# Minibinder mutations against 5-formyltetrahydrofolate cyclo-ligase

The target was 5-formyltetrahydrofolate cyclo-ligase from Bacillota; the chain used may be one domain of it.

Target sequence: MKEEKAALRRAINERISALDEEYLRESDRGIWENVLSLPEFGSAGTVFAYLSVDRECDTRRIVDQLLQEGRRVALPRSRKGGVMDFALYDGTLAEGMYGIPQPPDESETVEPGEGDLMLVPALCCDVRGVRLGHGGGYYDRYLAGRRVPAACLCRERLLLEKVPQDWNDFVVGFVITELRKIKTGL

Starting binder, 64 residues: MRTAAEDEADRREVAEIERILKDLEEILEAADDSGDSSFVAFEHHRLYDHLQIKVNRLKRRLAQ

Here is the predicted structure of the unmutated complex.
């Protein structure tokens, strides 16, 4: 399983590197539109997100939209001992790990709950909501036992038929591509 | 058409990223061996994927 996922990550990284710029822009726009029209996004008290980098699906536009609308958005923040929490984002960022910005230490800590929505990072996913993550299983453990609705953003060209799934892998309830909003089910 | 200066800049960036990737591989291997499941380990994994994607893209551009 670990070697199978590692080989898949290398293949997906190569596919991501080959995507043309026009497709990246068009799919980012479509994902943005589909996230904004997701009822669970519109009704969320706080949207728990992340700041996308490089060729990840663009979450920065989504986060900016939330701030412009005066809605609550939370971003991950590294704490002592390698623990992550989420902090409310007001447009202010501090230097984080490896130059990755994060909310300042004084920003309000928030916990995700049933009335919220979490956008979960992944390289890609499948239509069942199984994610191919970056490894280490951190979000799978973070989400275990929590009842926050979760969504994965995925470009349609990277949507797989089936991602290898471990017993403990968390399955997101929504997969959002530029073409569709998939509510995953049992 | 790409210039020689553009190709040279890309080659320098590839070399720099590959040095970083080598250091990250050691960090990630040590984390895996010790069972480190922290958010720091997650951030290293994500950075690795991001840099690998970038170097793959630069190499494709250089091959054109």
């Amino acid at each position: 399983m670990k070697e199978e996922k590692a080989a898949l990550r290398r293949a997906i990284n190569e596919r991501i590197s080959a995507l043309d710029e026009e497709y990246l822009r068009e799919s980012d726009r479509g994902i943005w539109e589909n996230v904004l029209s997701l009822p669970e996004f519109g009704s969320a008290g706080t949207v728990f997100a992340y700041l996308s980098v490089d060729r990840e699906c663009d979450t920065r536009r989504i986060v900016d939209q939330l701030l412009q609308e005066g809605r609550r958005v939370a971003l991950p923040r590294s704490r002592k001992g390698g623990v992550m929490d989420f902090a409310l984002y007001d447009g202010t960022l501090a230097e984080g790990m490896y130059g990755i910005p994060q909310p300042p230490d004084e920003s309000e800590t928030v916990e995700p709950g049933e009335g919220d929505l979490m956008l979960v990072p992944a390289l890609c996913c499948d239509v069942r909501g199984v994610r191919l993550g970056h490894g280490g299983g951190y979000y799978d453990r973070y989400l275990a036992g929590r009842r926050v609705p979760a969504a994965c953003l995925c470009r349609e060209r990277l949507l797989l038929e089936k991602v290898p799934q471990d017993w403990n892998d968390f399955v997101v309830g929504f997969v959002i591509t530029e073409l569709r909003k998939i509510k995953t089910g049992l | 058409m790409r210039t020689a200066a553009e190709d040279e800049a890309d080659r320098r960036e590839v070399a720099e990223i590959e040095r970083i990737l080598k250091d990250l591989e050691e960090i990630l291997e040590a984390a895996d061996d010790s069972g480190d499941s922290s958010f720091v380990a997650f951030e290293h994994h994500r950075l690795y994927d991001h840099l690998q994607i970038k170097v793959n893209r630069l190499k494709r551009r250089l091959a054109q």

Every structure and every verdict on binding below was computed by a model, not measured.

## K54R, N56L, R57Y

These mutations fell in the later part of the binder's helix 2. In the starting design, the template here, Lys54 only grazed the target's Asp54. Asn56 hydrogen-bonded to target Glu14, and Arg57 lay against target Ser17 and Arg55, the latter a neighbor of like charge.

Relative to the template, the candidate's predicted affinity for the target was raised, and it became the new template. Arg54 still made only slight contact with Asp54. Leu56 exchanged the Glu14 hydrogen bond for packing against Ser17, while Tyr57 kept both of its neighbors and added a hydrogen bond to target Glu21. Removing a positive charge from beside Arg55 probably helped, although the three mutations were not separated.

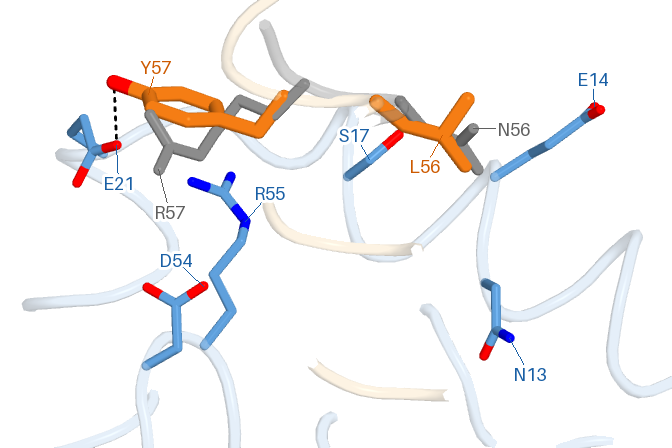
Close-up of R57Y and N56L near target residues Asn13, Glu14, Ser17, Glu21, Asp54 and Arg55, with old side chains gray, new ones orange and the target blue. Each close-up shows one of several predicted models, with close polar atoms joined by dashes; the text goes by what most predictions agree on, which may be fewer bonds.

## S37D, V40N, Y57Q

Ser37, in the loop before helix 2, held target Arg141 through a backbone hydrogen bond. Val40, early in helix 2, packed against target Met97 and Tyr98. Tyr57 had the contacts just described.

The modelled consequence for complex formation was essentially no difference, and the template was kept. Asp37 retained the backbone bond and added a salt bridge with Arg141. Asn40 gave up its hydrophobic packing for a hydrogen bond to target Ser78, and Gln57 touched only Arg55. The added charge pairing may have offset the contacts lost elsewhere.

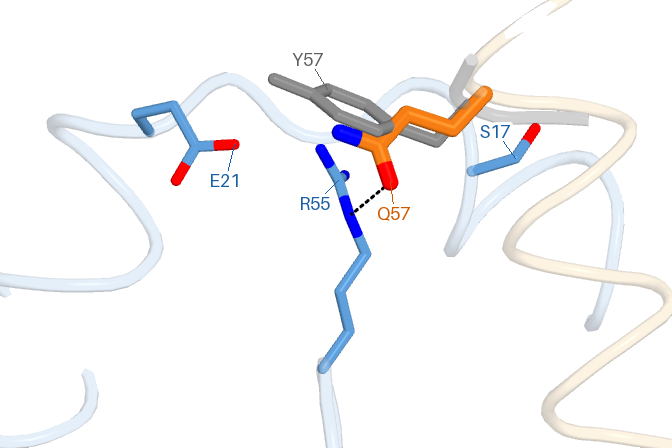
Close-up of Y57Q near target residues Ser17, Glu21 and Arg55.

## F39I, E43Q, D49G, I53L

All four positions lie in helix 2. Phe39 packed against target Ser78, Met84 and Tyr138, and its backbone paired with that of Gly82. Glu43 had no lasting contact. Asp49 hydrogen-bonded to target Asn13 and His134, and Ile53 nestled among target Asn13, Ile16, Ser17 and Arg55.

The four mutations left a far weaker binder, by prediction, and the template stood. The modelled complex was too uncertain for new contacts to be read. Gly49 has no side chain with which to replace Asp49's hydrogen bonds, which probably contributed.

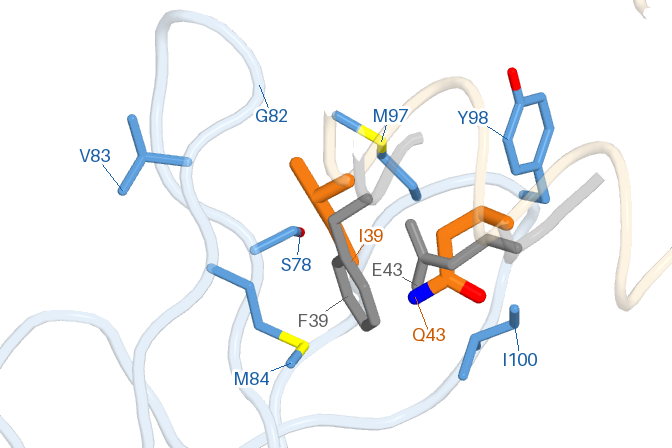
Close-up of F39I and E43Q near target residues Ser78, Gly82, Val83, Met84, Met97, Tyr98 and Ile100.

## S38D, I53F, R54M

Ser38, in the loop before helix 2, rested on target Gly82. Ile53 filled the same site as before, and Arg54 only grazed the target's Asp54.

This candidate was flagged as probably much looser than the template, which was retained. No reliable interface was predicted, so the fate of each contact is unknown. Phe53 is larger than Ile53 and may have been hard to accommodate.

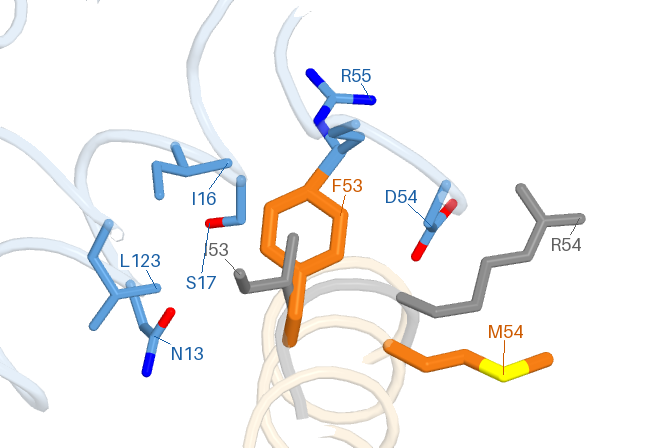
Close-up of I53F and R54M near target residues Asn13, Ile16, Ser17, Asp54, Arg55 and Leu123.

## S38A, E43K, I53Y, L56F

Ser38 again rested on Gly82, and Glu43 again lacked a lasting contact. Ile53 packed against Asn13, Ile16, Ser17 and Arg55 of the target, and Leu56 against Ser17.

The predicted affinity flag was DOWN, by a wide margin, and the template did not change. The model could not place the binder with confidence. Tyr53 and Phe56 both put bulkier aromatic groups near Ser17, so crowding is a plausible cause.

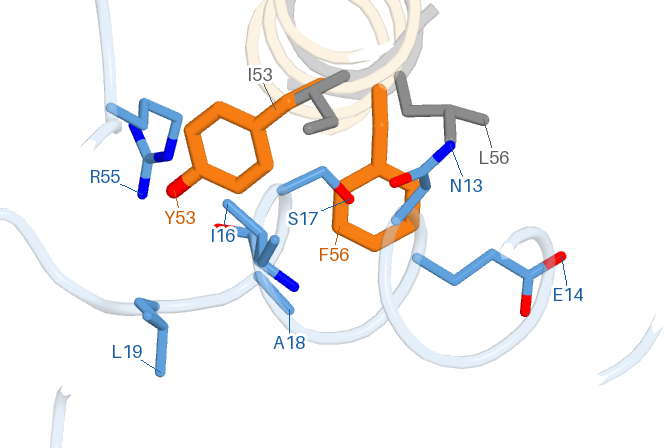
Close-up of I53Y and L56F, laid onto the earlier design's pose, near target residues Asn13, Glu14, Ile16, Ser17, Ala18, Leu19 and Arg55.

## V40E, E43D, R46W

Val40 packed against target Met97 and Tyr98, and Glu43 had no lasting contact. Arg46, in helix 2, formed a salt bridge with target Glu56, hydrogen-bonded to the backbone of Leu51 and packed against His134.

Relative to the template, predicted affinity was lowered, and the candidate was not carried forward. Glu40 kept only Met97. Asp43 gained a hydrogen bond to target Ser78 and packing on Ile100. Trp46 packed on Val53, Ile100 and His134 and hydrogen-bonded to Glu56, but neutral Trp could not preserve the salt bridge, a likely cost.

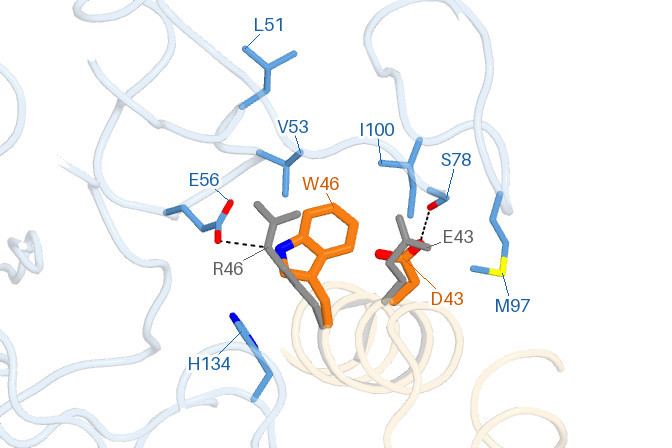
Close-up of R46W and E43D near target residues Leu51, Val53, Glu56, Ser78, Met97, Ile100 and His134.

## E43D, H45K, L56Y, Y57F

Glu43 made no lasting contact. His45, in helix 2, hydrogen-bonded to the backbone of target His134 and packed on His134 and Gly135. Leu56 lay on Ser17, while Tyr57 packed on Ser17 and Arg55 and hydrogen-bonded to Glu21.

For complex formation, the predicted consequence was a large loss, and the template remained in place. The new interface could not be resolved. Tyr56 is bulkier than Leu56, which may have been unfavorable beside Ser17, but no single mutation can be blamed.

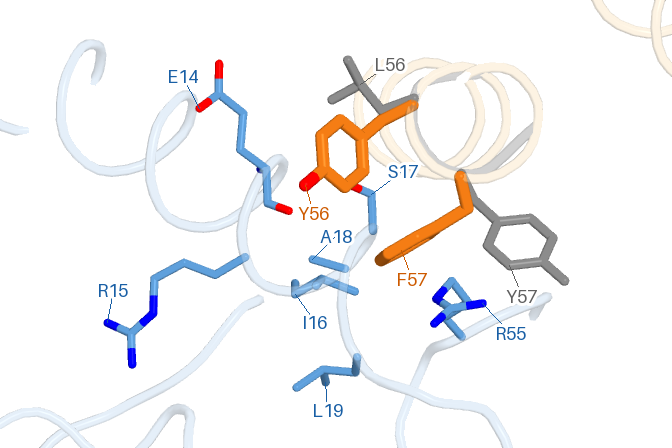
Close-up of Y57F and L56Y, laid onto the earlier design's pose, near target residues Glu14, Arg15, Ile16, Ser17, Ala18, Leu19 and Arg55.

## E43R, I53V, R54I, R60I

Glu43 and Arg54 contributed little contact. Ile53 packed against Asn13, Ile16, Ser17 and Arg55 of the target. Arg60, near the end of helix 2, hydrogen-bonded to target Ser17 and packed on Ala18.

The mutations left a weaker binder, by prediction, and the template was kept. Arg43 gained a hydrogen bond to Ser78 and packing on Ile100, Val53 kept all of Ile53's neighbors, and Ile54 still only grazed Asp54. Ile60 packed on Ser17 and Ala18, but its hydrocarbon side chain could not replace the hydrogen bond, which may account for part of the loss.

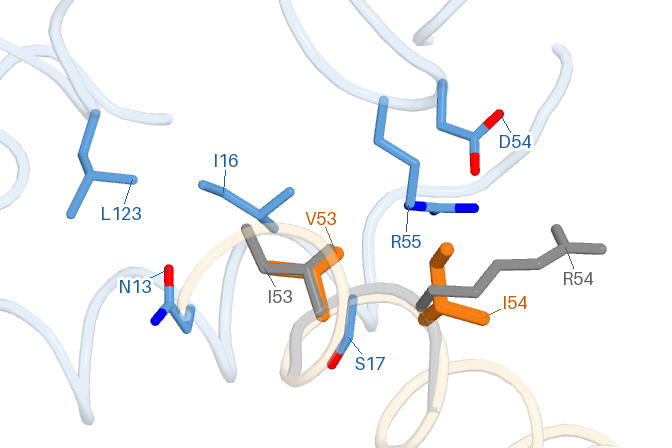
Close-up of I53V and R54I near target residues Asn13, Ile16, Ser17, Asp54, Arg55 and Leu123.

## S37Y, S38T, D49N, H50L

Ser37 held Arg141 through its backbone, and Ser38 rested on Gly82. Asp49 hydrogen-bonded to target Asn13 and His134 and packed on Leu123 and His134. His50, also in helix 2, hydrogen-bonded to target Glu56 and packed on Val53, Glu56 and His134.

This candidate was flagged as probably tighter than the template, and it became the new one. Tyr37 kept the backbone bond and packed on Arg141, while Thr38 stayed on Gly82. Asn49 retained its hydrogen bonds and added one to the backbone of His134. Leu50 kept Val53 and Glu56. Tyr37's larger side chain probably helped by covering more of Arg141, though the contributions were not isolated.

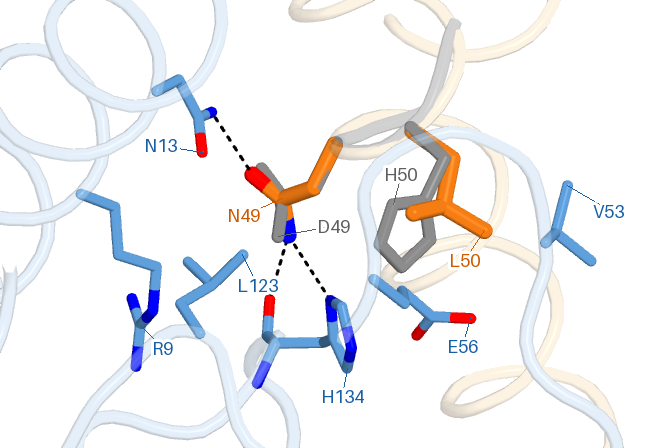
Close-up of D49N and H50L near target residues Arg9, Asn13, Val53, Glu56, Leu123 and His134.

## D32V, F39N, L50Y, I53V

Asp32, at the end of helix 1, formed a salt bridge with target Lys2. Phe39 packed on Ser78, Met84 and Tyr138, Leu50 on Val53 and Glu56, and Ile53 on its usual four target residues.

The predicted affinity flag was DOWN, and far down; the template stayed. Val32 merely brushed Lys2, and Asn39 had no lasting contact. Tyr50 packed on Val53 and Asp54, and Val53 lost Arg55. Nearby, Tyr37 lost Arg141. Small, polar Asn39 was probably a poor substitute for an aromatic residue beside Met84 and Tyr138.

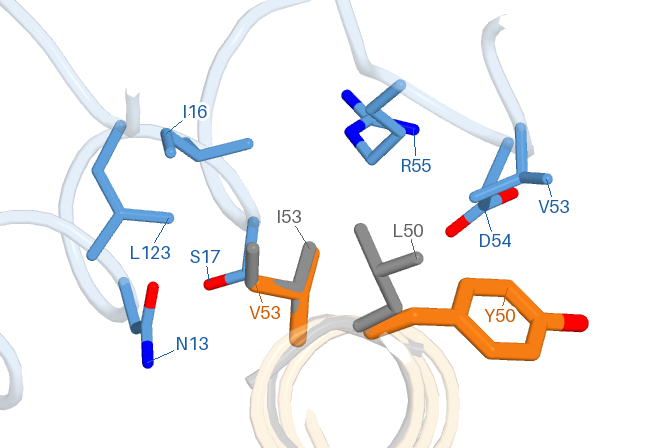
Close-up of I53V and L50Y near target residues Asn13, Ile16, Ser17, Val53, Asp54, Arg55 and Leu123.

## I20L, T38V, F42Y, L50M

Ile20, in helix 1, had no lasting target contact. Thr38 rested on Gly82, and Leu50 on Val53 and Glu56. Phe42, in helix 2, packed against target Pro121, His134, Tyr138 and Tyr139.

Relative to the template, predicted affinity was lowered sharply, and the candidate was dropped. Leu20 remained without contact, and Met50 matched Leu50. Val38 was left with only slight contacts, and Tyr42 lost Pro121. These modest changes do not fully explain so large a drop.

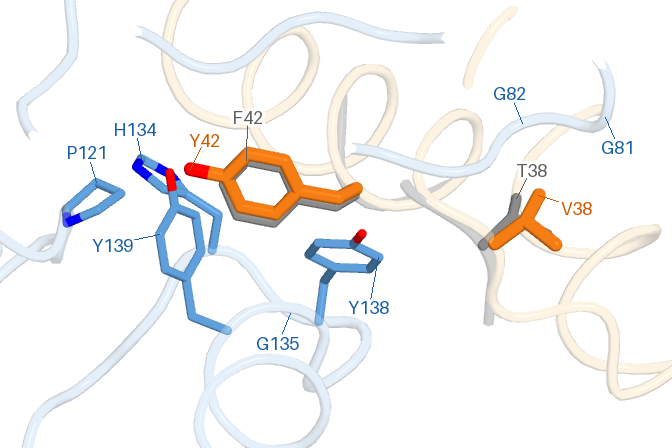
Close-up of F42Y and T38V near target residues Gly81, Gly82, Pro121, His134, Gly135, Tyr138 and Tyr139.

## F42V, E43D, L50F, R54L

Phe42 packed on Pro121, His134, Tyr138 and Tyr139, and Leu50 on Val53 and Glu56. Glu43 and Arg54 contributed little.

The modelled consequence for complex formation was a large loss, leaving the template as it was. Val42 packed on Met84 and Tyr138, with a backbone hydrogen bond to Ser78. Asp43 reached Ile100, Phe50 added Leu123 and His134, and Leu54 still only grazed Asp54. Elsewhere, Asp32 lost Lys2 and Tyr37 lost its backbone bond to Arg141. Val42's smaller side chain probably covered the target less well than Phe42.

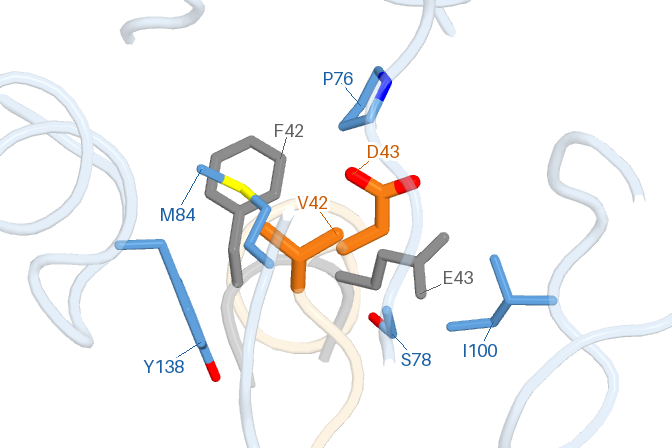
Close-up of F42V and E43D, with the old binder laid onto the new pose, near target residues Pro76, Ser78, Met84, Ile100 and Tyr138.

## N49Y, I53V, R54F, Y57K

Asn49 hydrogen-bonded to Asn13, His134 and the latter's backbone, and packed on Leu123. Ile53 kept its four neighbors, Arg54 grazed Asp54, and Tyr57 now packed only on Arg55.

The mutations left a far weaker binder, by prediction, and the template was retained. Tyr49 packed on Arg9, Asn13, Leu123 and His134, but its side chain made none of the former hydrogen bonds. Val53 lost Arg55, and Phe54 added little. Lys57 formed a salt bridge with Asp54 but sat near Arg55, where like charges probably counted against it.

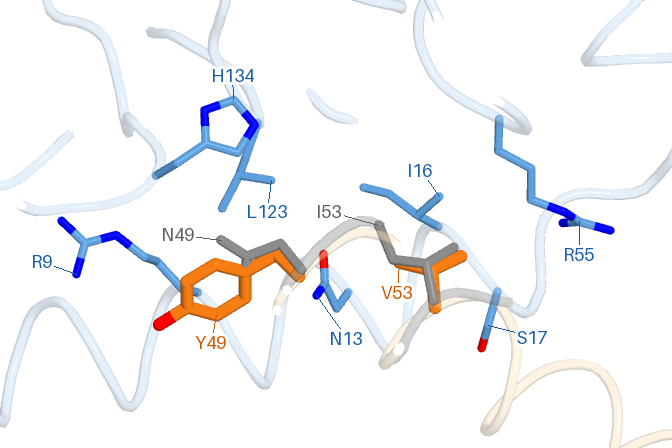
Close-up of N49Y and I53V near target residues Arg9, Asn13, Ile16, Ser17, Arg55, Leu123 and His134.

## Y37K, L47K, I53S

Tyr37 held Arg141 by its backbone and packed on it. Leu47, in helix 2, had no lasting contact, and Ile53 packed on Asn13, Ile16, Ser17 and Arg55.

This candidate was flagged as probably looser than the template, which was kept. Lys37 preserved both Arg141 contacts, and Lys47 still lacked any. Ser53 hydrogen-bonded to Asn13 but packed only on Ile16. Its small, polar side chain probably offered too little hydrophobic surface.

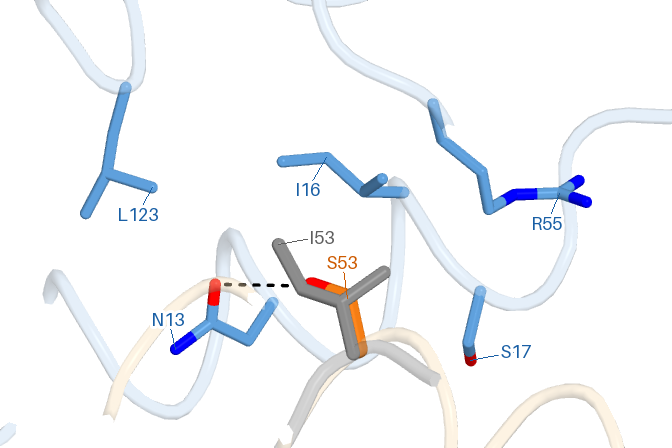
Close-up of I53S near target residues Asn13, Ile16, Ser17, Arg55 and Leu123.

## D32Q, Y37E, T38Y, Q52N

Asp32 paired with Lys2, Tyr37 held Arg141, and Thr38 rested on Gly82. Gln52, in helix 2, hydrogen-bonded to target Asn13.

The predicted affinity flag was DOWN, again by a wide margin, and the template stood. Gln32 and Asn52 only grazed their former partners. Glu37 lost Arg141 for a slight touch on Tyr138, and Tyr38 moved from Gly82 to Arg141. Phe39 also lost Ser78, Gly82 and Met84. Neutral Gln32 could not maintain the salt bridge with Lys2, a probable part of the loss.

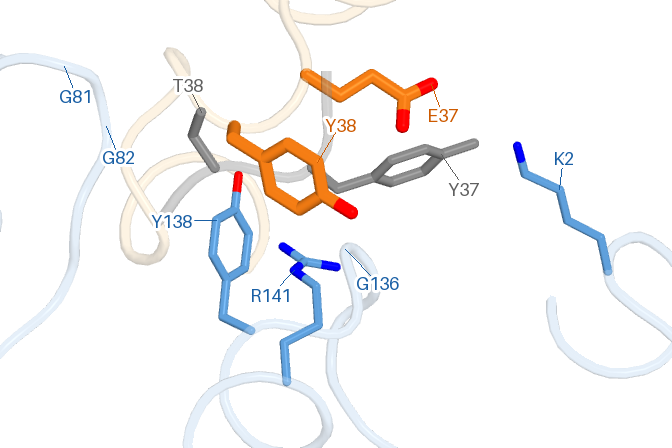
Close-up of T38Y and Y37E near target residues Lys2, Gly81, Gly82, Gly136, Tyr138 and Arg141.

## The best design

The best design overall was the candidate carrying S37Y, S38T, D49N and H50L on top of K54R, N56L and R57Y. Its predicted binding was far better than that of the starting design.

Final binder sequence: MRTAAEDEADRREVAEIERILKDLEEILEAADDSGDYTFVAFEHHRLYNLLQIRVLYLKRRLAQ

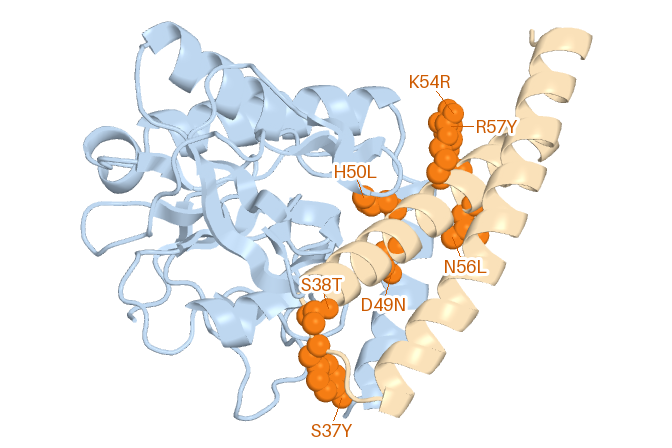
The whole final complex, with the target pale blue, the binder pale orange and side chains that differ from the start shown as orange spheres.

## What this target wants from a binder

Because mutations were always tried in groups, these lessons are what the predictions favor, not proven effects of single residues.

The interface rests mainly on one face of helix 2. Phe is favored at positions 39 and 42, against the target's Met84, Tyr138 and neighboring residues; every candidate that replaced either one fared far worse. Ile is favored at 53, facing Ile16 and Ser17. Leu, Phe, Tyr, Val and Ser all appeared there only in losing candidates, which suggests a need for both hydrophobicity and a particular size.

Around this core, polar partners matter. Asn at 49 suits Asn13 and His134, whereas Gly and Tyr accompanied large losses. Asp32 is best kept opposite Lys2, and Arg46 opposite Glu56. At 37, Tyr is favored beside Arg141; Asp was tolerated in an earlier template, but Lys and Glu came with losses. Thr is favored at 38 beside Gly82, and Leu at 50 beside Val53 and Glu56.

At 57, Tyr is the favored choice and Gln was tolerated, while a positive charge near Arg55 is best avoided. Leu at 56 is preferable to bulkier Phe or Tyr. Finally, extra contacts are not enough: Asp or Arg at 43 gained some, yet no candidate carrying either was predicted to improve.